Target, a sigma-70 family RNA polymerase sigma factor from Actinomycetes (possibly a single domain of it): EEGVEYRESLKPLLEELPPREKKILLLRFFGNMTQSQIAQEVGISQMHVSRLLARTLAQLRDKLLVEE

Starting binder, a 122-residue nanobody: QVQLVETGGGLVQAGGSLRLSCAASGNISGFLILGWYRQAPGKQRELVAAILGYRITNYADSVQGRFTISRDNAKNAVYLQMNSLTPEDTAVYFCNAQRLEGPGGEVLPEYWGQGTQVTVSS

Modelled complex:
Amino acid sequence: EEGVEYRESLKPLLEELPPREKKILLLRFFGNMTQSQIAQEVGISQMHVSRLLARTLAQLRDKLLVEE
Amino acid sequence: QVQLVETGGGLVQAGGSLRLSCAASGNISGFLILGWYRQAPGKQRELVAAILGYRITNYADSVQGRFTISRDNAKNAVYLQMNSLTPEDTAVYFCNAQRLEGPGGEVLPEYWGQGTQVTVSS
Repeated sequence: EEGVEYRESLKPLLEELPPREKKILLLRFFGNMTQSQIAQEVGISQMHVSRLLARTLAQLRDKLLVEE
Repeated sequence: QVQLVETGGGLVQAGGSLRLSCAASGNISGFLILGWYRQAPGKQRELVAAILGYRITNYADSVQGRFTISRDNAKNAVYLQMNSLTPEDTAVYFCNAQRLEGPGGEVLPEYWGQGTQVTVSS
């Protein structure tokens, strides 16, 4: 009754990710955290968060940019 | 470098609707995270709505069912349709976008607009 069906289509993509990358993406997109805030939460530098997010999104890009 | 400009804000009576637009100066087809945030005076900025890729959306609980985010790559724009507005929706609304940049997409810079005021009166 909320956006469940869209979140369900995201789950298979998330399960392909290593745990840290998955956590960072979820914090950024669903947790509404800045890269700085994620860095504090995860215990790494902001630059490292940025690089991990970039690599993660690059891996998922083709699946995320699928037209209907 | 990409500049984001919000339009569509203004004064509206409770129960009314507004559509916010965020125009990008560059090509948004490569943007993977696009969103709207808002900040009321004295409060922290909060997520309103975000879109990941072309169709995966996330909404704040307080706006779920009333607001809709969309993107239009051909127009280089992101929209926020706001229905059933209440005074609690009064805030400056900011457009936010993230794009992979650098050779091979190695960095993810974040872009923000300057904001547009939305005021909902009773």

The site is largely helical. The target's Phe29 and leucines 53, 57, 64 and 65 offer nonpolar surface to the binder's CDR loops, while its Arg28 and Gln35 provide hydrogen bonds. Numbering is sequential along each chain and follows no antibody scheme. All structures and outcomes here are model predictions, and none has been measured.

## Trial 1: Positions 50, 96 and 98

The edits are Ala50→Phe, Asn96→Leu and Gln98→Glu. Ala50 rests on the target's Phe29, and the other two hydrogen-bond to its Arg28. Set against the starting design, the variant's predicted binding is superior, so it becomes the running best.

Phe50 still meets target Phe29, Leu96 only grazes Arg28, and Glu98 forms a salt bridge with Arg28 and a hydrogen bond to Gln35. Charge pairing and a larger nonpolar surface plausibly help, though this trial cannot divide the credit.

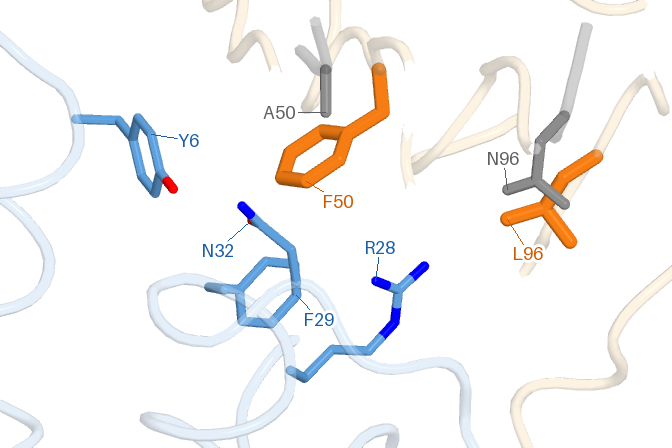
Ala50→Phe and Asn96→Leu near target Tyr6, Arg28, Phe29 and Asn32, with old side chains gray, new ones orange and target residues blue. In every panel, a dashed line is a polar contact in that particular model; only those that persist from model to model count as bonds in the text.

## Trial 2: Positions 50, 98 and 110

Phe50→Ala, Glu98→Val and Glu110→Asp alter residues touching the target's Phe29, Arg28 and Gln35. The binder is expected to show a large loss in affinity relative to the running best.

No reliable pose emerges. Valine cannot keep the salt bridge, but any of the edits could contribute.

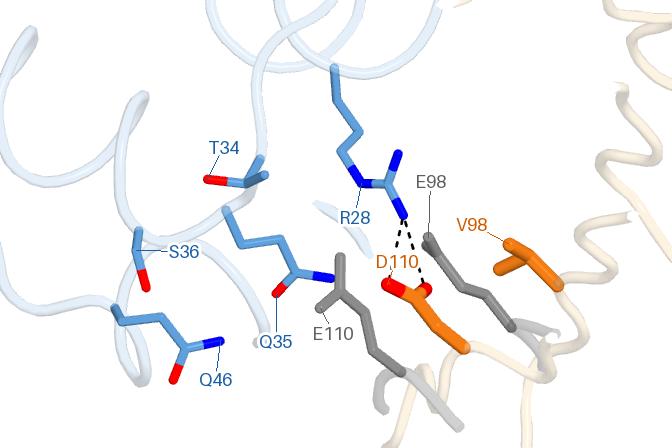
Glu110→Asp and Glu98→Val near target Arg28, Thr34, Gln35 and Ser36.

## Trial 3: Position 108

Leu108→Trp replaces a side chain lying against the target's Leu53, Ala54 and Leu57, while its backbone hydrogen-bonds to Gln35 and Ser50. Modeling suggests that the binder loses much of its affinity.

The variant cannot be placed confidently. Tryptophan is probably too bulky here, and could displace the backbone from its partners.

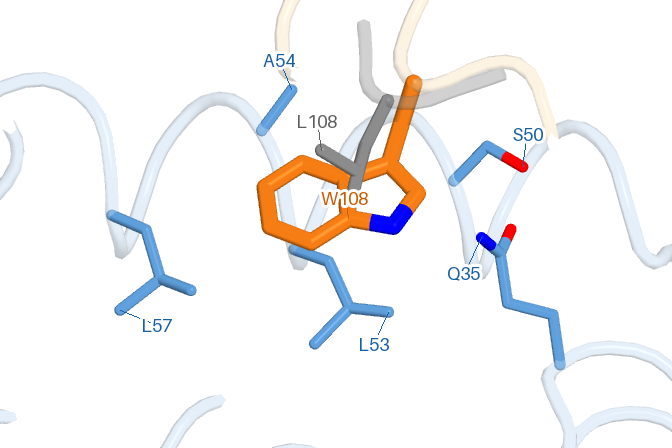
Leu108→Trp near target Gln35, Ser50, Leu53, Ala54 and Leu57.

## Trial 4: Positions 54, 106 and 110

This trial combines Tyr54→Asp, Glu106→Trp and Glu110→Asn. Tyr54 lies along target residues 64 to 67, Glu106 brushes Arg51 and Ala54, and Glu110 hydrogen-bonds to the Gln35 backbone. Relative to the running best, the edits greatly weaken the predicted association.

The pose is unresolved. Asp54 might repel the target's Glu67, but the other edits are equally suspect.

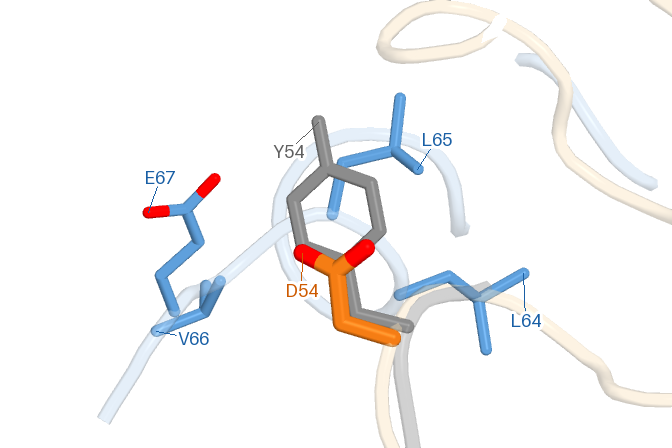
Tyr54→Asp, overlaid on the earlier pose, near target Leu64, Leu65, Val66 and Glu67.

## Trial 5: Positions 52, 58 and 98

Here the edits are Leu52→Gly, Asn58→Val and Glu98→Leu. The original residues respectively cover the target's Phe29 and Leu64, hydrogen-bond to Asn32, and engage Arg28 and Gln35. Against the running best, computed binding is far inferior.

No dependable complex forms in the model. Each edit removes chemistry that suited its partners, so the blame cannot be assigned.

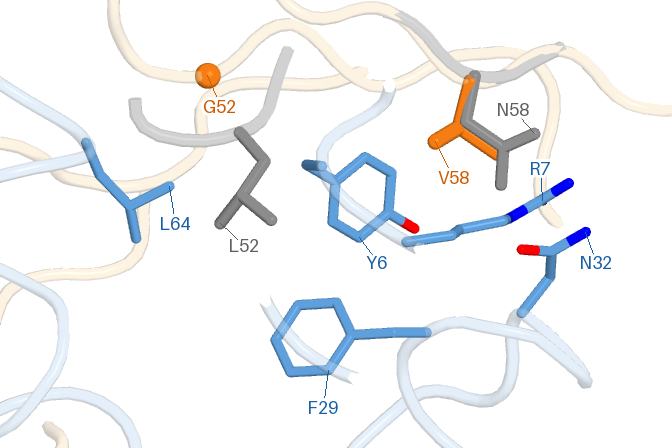
Asn58→Val and Leu52→Gly, overlaid on the earlier pose, near target Tyr6, Phe29, Asn32 and Leu64.

## Trial 6: Position 110

Glu110→Ala trims a side chain that leans on the target's Gln35 and hydrogen-bonds to its backbone. The binder is predicted to show a steep drop in affinity.

Its placement becomes uncertain. Alanine may be too small or too nonpolar for this edge of the site.

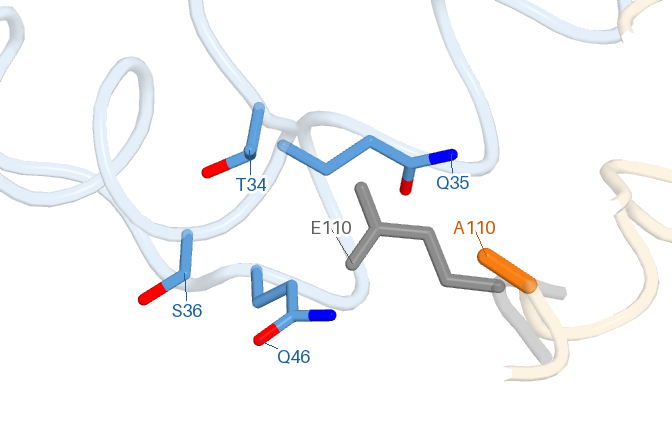
Glu110→Ala, overlaid on the earlier pose, near target Thr34, Gln35, Ser36 and Gln46.

## Trial 7: Position 107

Val107→Thr adds polarity to a residue resting on the target's Arg51. Modeling suggests that the binder roughly retains its affinity, and the running best stands.

Thr107 only skims target Met47, Ser50, Arg51 and Ala54. The similar shape and apparently peripheral position may explain the tolerance.

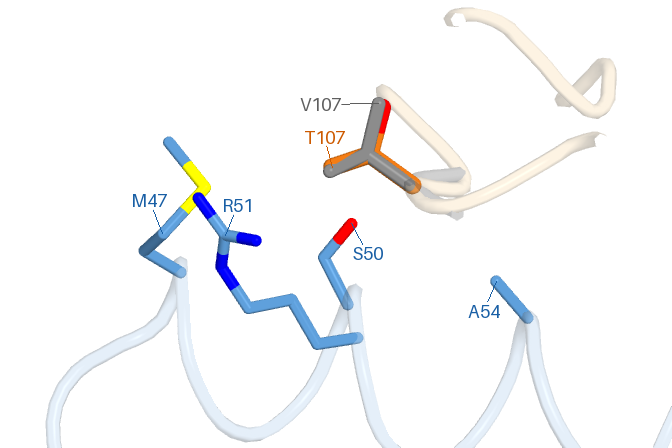
Val107→Thr near target Met47, Ser50, Arg51 and Ala54.

## Trial 8: Position 100

Leu100→Val shortens a side chain spanning the target's Ala54, Ala58 and Arg61. Relative to the running best, this weakens the modeled association.

Val100 reaches only target Ala54. Leucine's extra length seems necessary to cover successive turns of the helix.

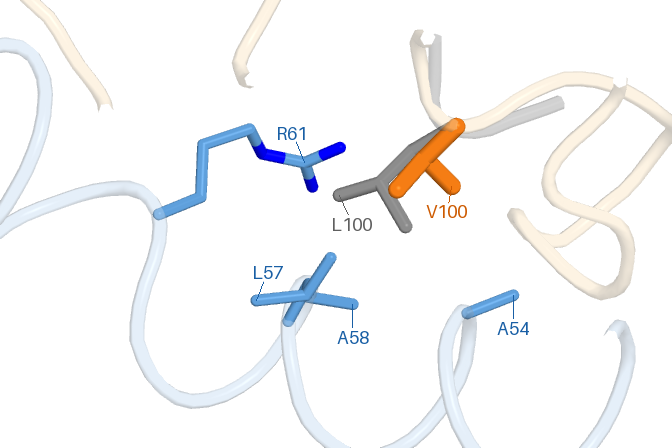
Leu100→Val near target Ala54, Leu57, Ala58 and Arg61.

## Trial 9: Position 54

Tyr54→Ala removes the ring from a residue contacting the target's Leu65, Val66 and Glu67 and sharing a backbone hydrogen bond with Leu64. Predicted binding is about indistinguishable from the running best, which stays.

The alanine keeps that bond and still meets target Leu65 and Glu67, so the ring appears dispensable.

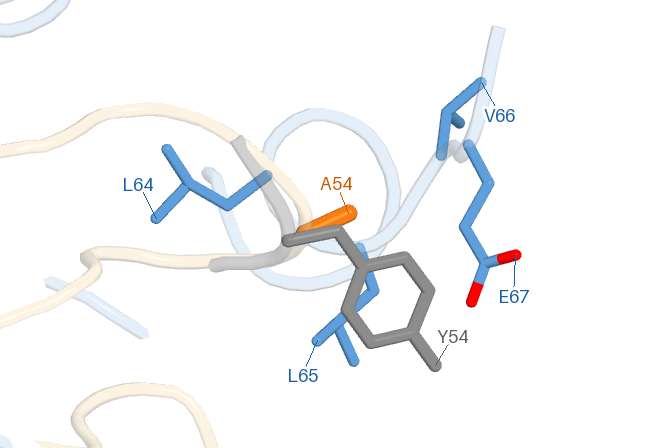
Tyr54→Ala near target Leu64, Leu65, Val66 and Glu67.

## Trial 10: Positions 53, 54 and 110

Gly53→Phe, Tyr54→Val and Glu110→Thr come together. Gly53 grazes the target's Leu64 and Leu65, Tyr54 follows residues 64 to 67, and Glu110 meets Gln35. The binder is expected to show rough parity in affinity with the running best, and the edits are not kept.

Phe53 settles against target Leu57, Leu60, Arg61 and Leu64, while Val54 has no consistent contact. Gains may offset losses. Thr110 hydrogen-bonds to target Gln35, so in this combination position 110 needs no charge.

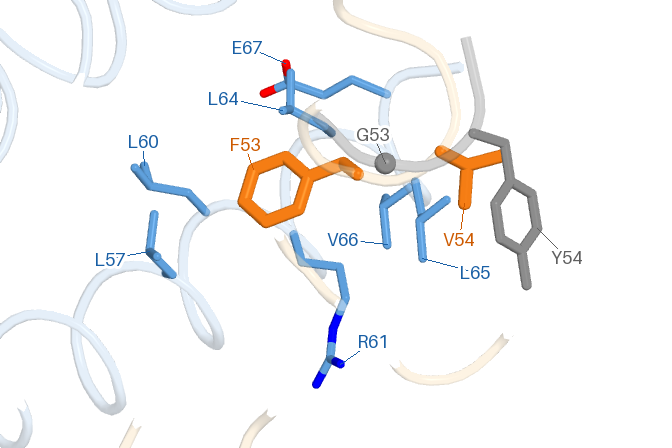
Gly53→Phe and Tyr54→Val near target Leu57, Leu60, Arg61 and Leu64 through Glu67.

## Trial 11: Position 58

Asn58→Glu puts a longer, charged side chain in place of one hydrogen-bonded to the target's Asn32. Modeling suggests a severe loss of affinity.

No convincing pose remains. The spot may need a compact amide, which can donate hydrogen bonds as glutamate cannot.

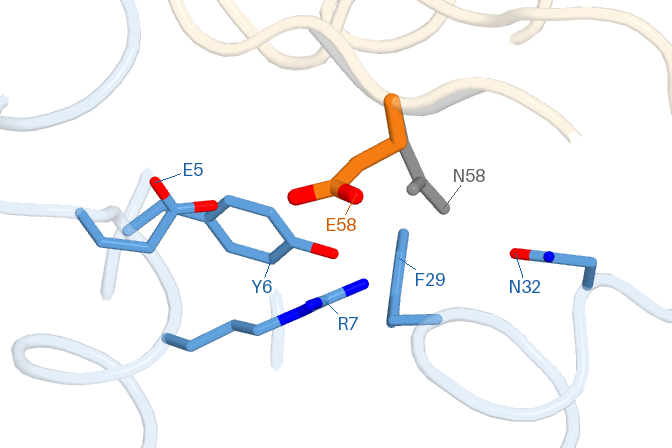
Asn58→Glu, overlaid on the earlier pose, near target Glu5, Tyr6, Phe29 and Asn32.

## Trial 12: Positions 52, 56 and 108

The edits are Leu52→Gln, Ile56→Tyr and Leu108→Val. Leu52 touches the target's Phe29 and Leu64, Ile56 its Tyr6, and Leu108 its Leu53, Ala54 and Leu57. Together they sharply weaken the predicted association.

The model gives no trustworthy placement. Several nonpolar contacts change in polarity or size at once, leaving the cause open.

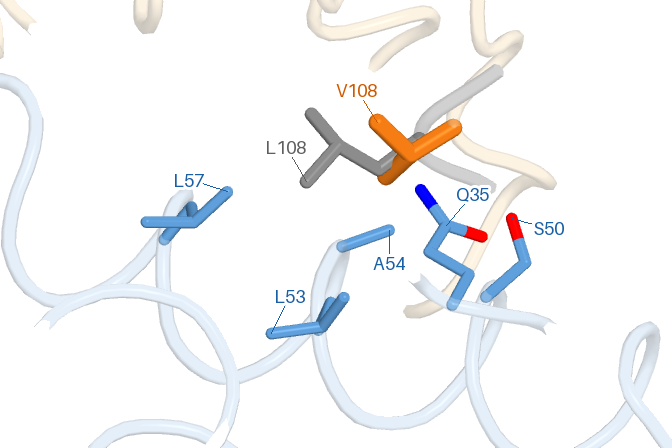
Leu108→Val near target Gln35, Ser50, Leu53, Ala54 and Leu57.

## Trial 13: Position 32

Leu32→Ile reshapes a side chain lying against the target's Leu57, Arg61, Leu64 and Leu65. Computed binding is about level with the running best, which is retained.

Ile32 keeps target Leu57 and Leu64, and the binder's Leu100 now also reaches Leu57, perhaps making up the difference.

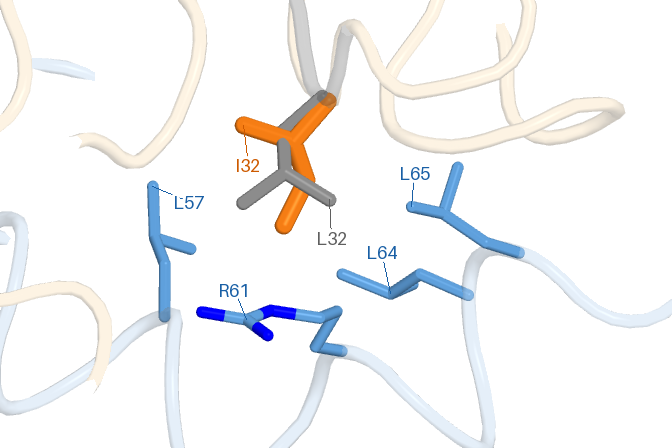
Leu32→Ile near target Leu57, Arg61, Leu64 and Leu65.

## Trial 14: Position 53

Gly53→Gln adds a polar side chain where the binder just brushes the target's Leu64 and Leu65. The binder is expected to show a major loss in affinity.

The pose is no longer reliable. Phenylalanine fitted here alongside other edits, so an amide among leucines is a likelier problem than size alone.

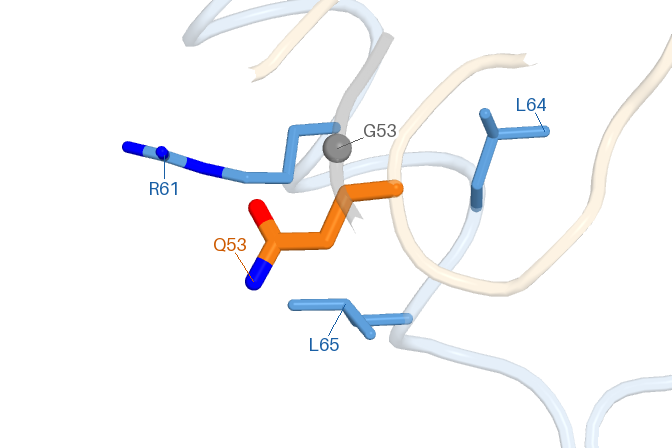
Gly53→Gln near target Arg61, Leu64 and Leu65.

## Trial 15: Position 98

Glu98→Tyr replaces the acid that pairs with the target's Arg28 and hydrogen-bonds to Gln35. Modeling suggests that the binder loses affinity.

Tyr98 hydrogen-bonds to target Arg28 and touches Phe29, but the salt bridge and Gln35 bond disappear. The binder's Tyr37 and Arg45 also lose contacts. A neutral ring seems a poor substitute for the charge.

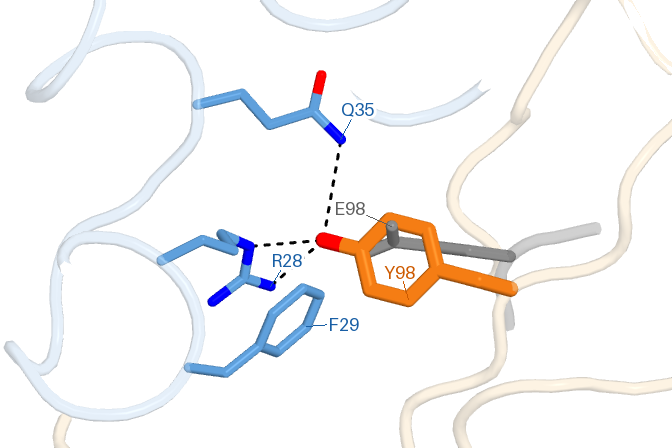
Glu98→Tyr near target Arg28, Phe29 and Gln35.

## Trial 16: Position 96

Leu96→Asp places an acid where leucine only grazes the target's Arg28. Relative to the running best, the predicted association is much weaker.

No clear pose survives, despite the opposite charge nearby. Aspartate may be costly to bury or may repel the binder's Glu98; the contacts do not settle it.

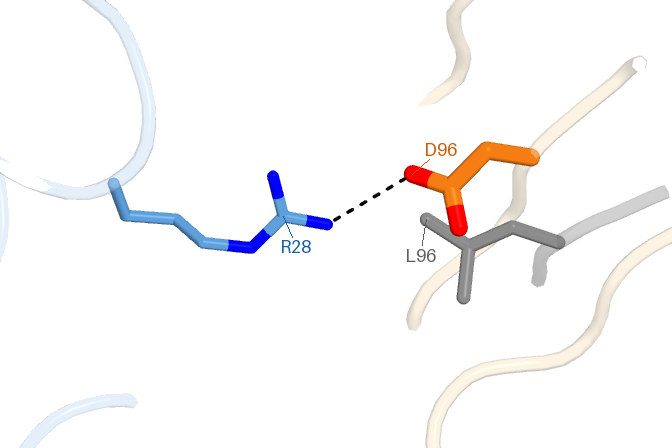
Leu96→Asp near target Arg28.

## Trial 17: Position 56

Ile56→Leu moves the branch point of a side chain resting on the target's Tyr6. Predicted binding is superior, and this variant becomes the running best.

Leu56 meets target Glu5 as well as Tyr6. Branching farther from the backbone probably fits this helix better.

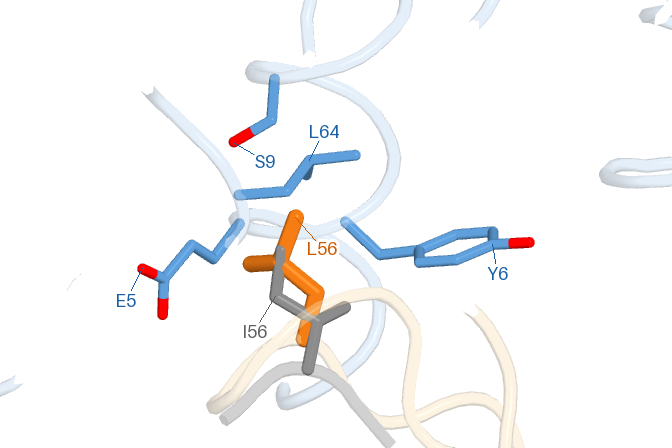
Ile56→Leu near target Glu5, Tyr6, Ser9 and Leu64.

## Trial 18: Position 50

Phe50→Ala removes a ring that now contacts the target's Tyr6 and Phe29. The binder is expected to show lower affinity than the running best.

Ala50 keeps only target Phe29, while the binder's Ile33 and Leu52 lose contact with Phe29 and Tyr6 respectively. The ring likely holds this nonpolar cluster together.

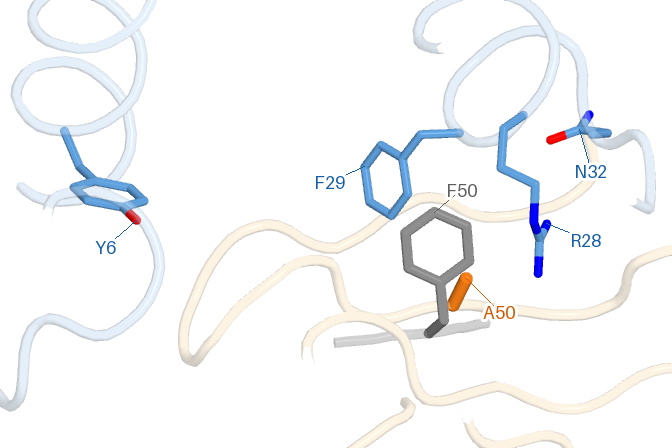
Phe50→Ala near target Tyr6, Arg28, Phe29 and Asn32.

## Trial 19: Position 109

Pro109→Arg changes a residue in only glancing contact with the target's Ser50. Modeling suggests that the binder gains affinity, making this the running best.

Arg109 itself still just skims target Ser50. However, the binder's Leu108 gains a backbone-to-backbone hydrogen bond with that serine, while Glu110 loses its bond to the target's Gln35 backbone. Removing proline's constraint may let the loop settle differently.

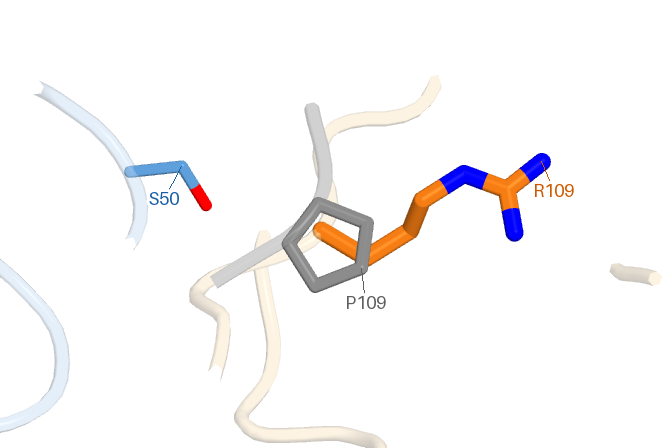
Pro109→Arg near target Ser50.

## The overall best and what the predictions favor

The best design carries Ala50→Phe, Ile56→Leu, Asn96→Leu, Gln98→Glu and Pro109→Arg. It has a confidently modeled interface and is predicted to bind far better than the start.

Final sequence: QVQLVETGGGLVQAGGSLRLSCAASGNISGFLILGWYRQAPGKQRELVAFILGYRLTNYADSVQGRFTISRDNAKNAVYLQMNSLTPEDTAVYFCLAERLEGPGGEVLREYWGQGTQVTVSS

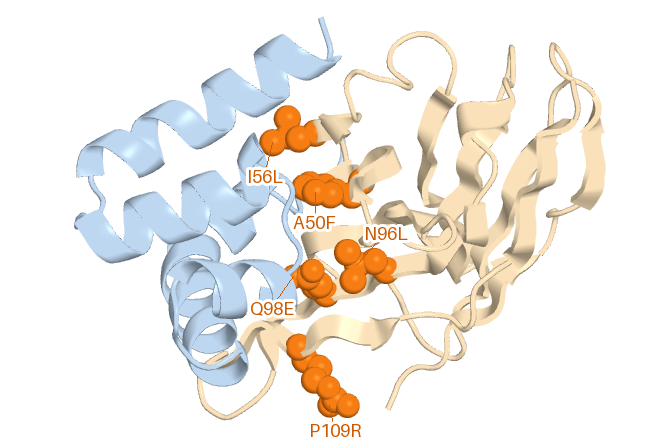
The whole final complex, with the target pale blue, the binder pale orange and side chains that differ from the start as orange spheres.

The predictions favor an acid at binder position 98, facing the target's Arg28 and Gln35. Around the target's Tyr6 and Phe29, they favor an aromatic ring at 50 and leucine at 56, with Leu52 completing the cluster and Asn58 supplying hydrogen bonds. Along the target helix from Leu53 to Leu65, they favor leucines at binder positions 100 and 108 and leucine or isoleucine at 32.

In CDR3, arginine is preferred to proline at 109, probably for backbone reasons, and glutamate or possibly threonine suits 110. Positions 54 and 107 allow some latitude. The edits to avoid are acids at 58 or 96, glutamine at 53, tryptophan at 108, tyrosine at 98, and trimming 50, 100 or 110 to a small nonpolar side chain.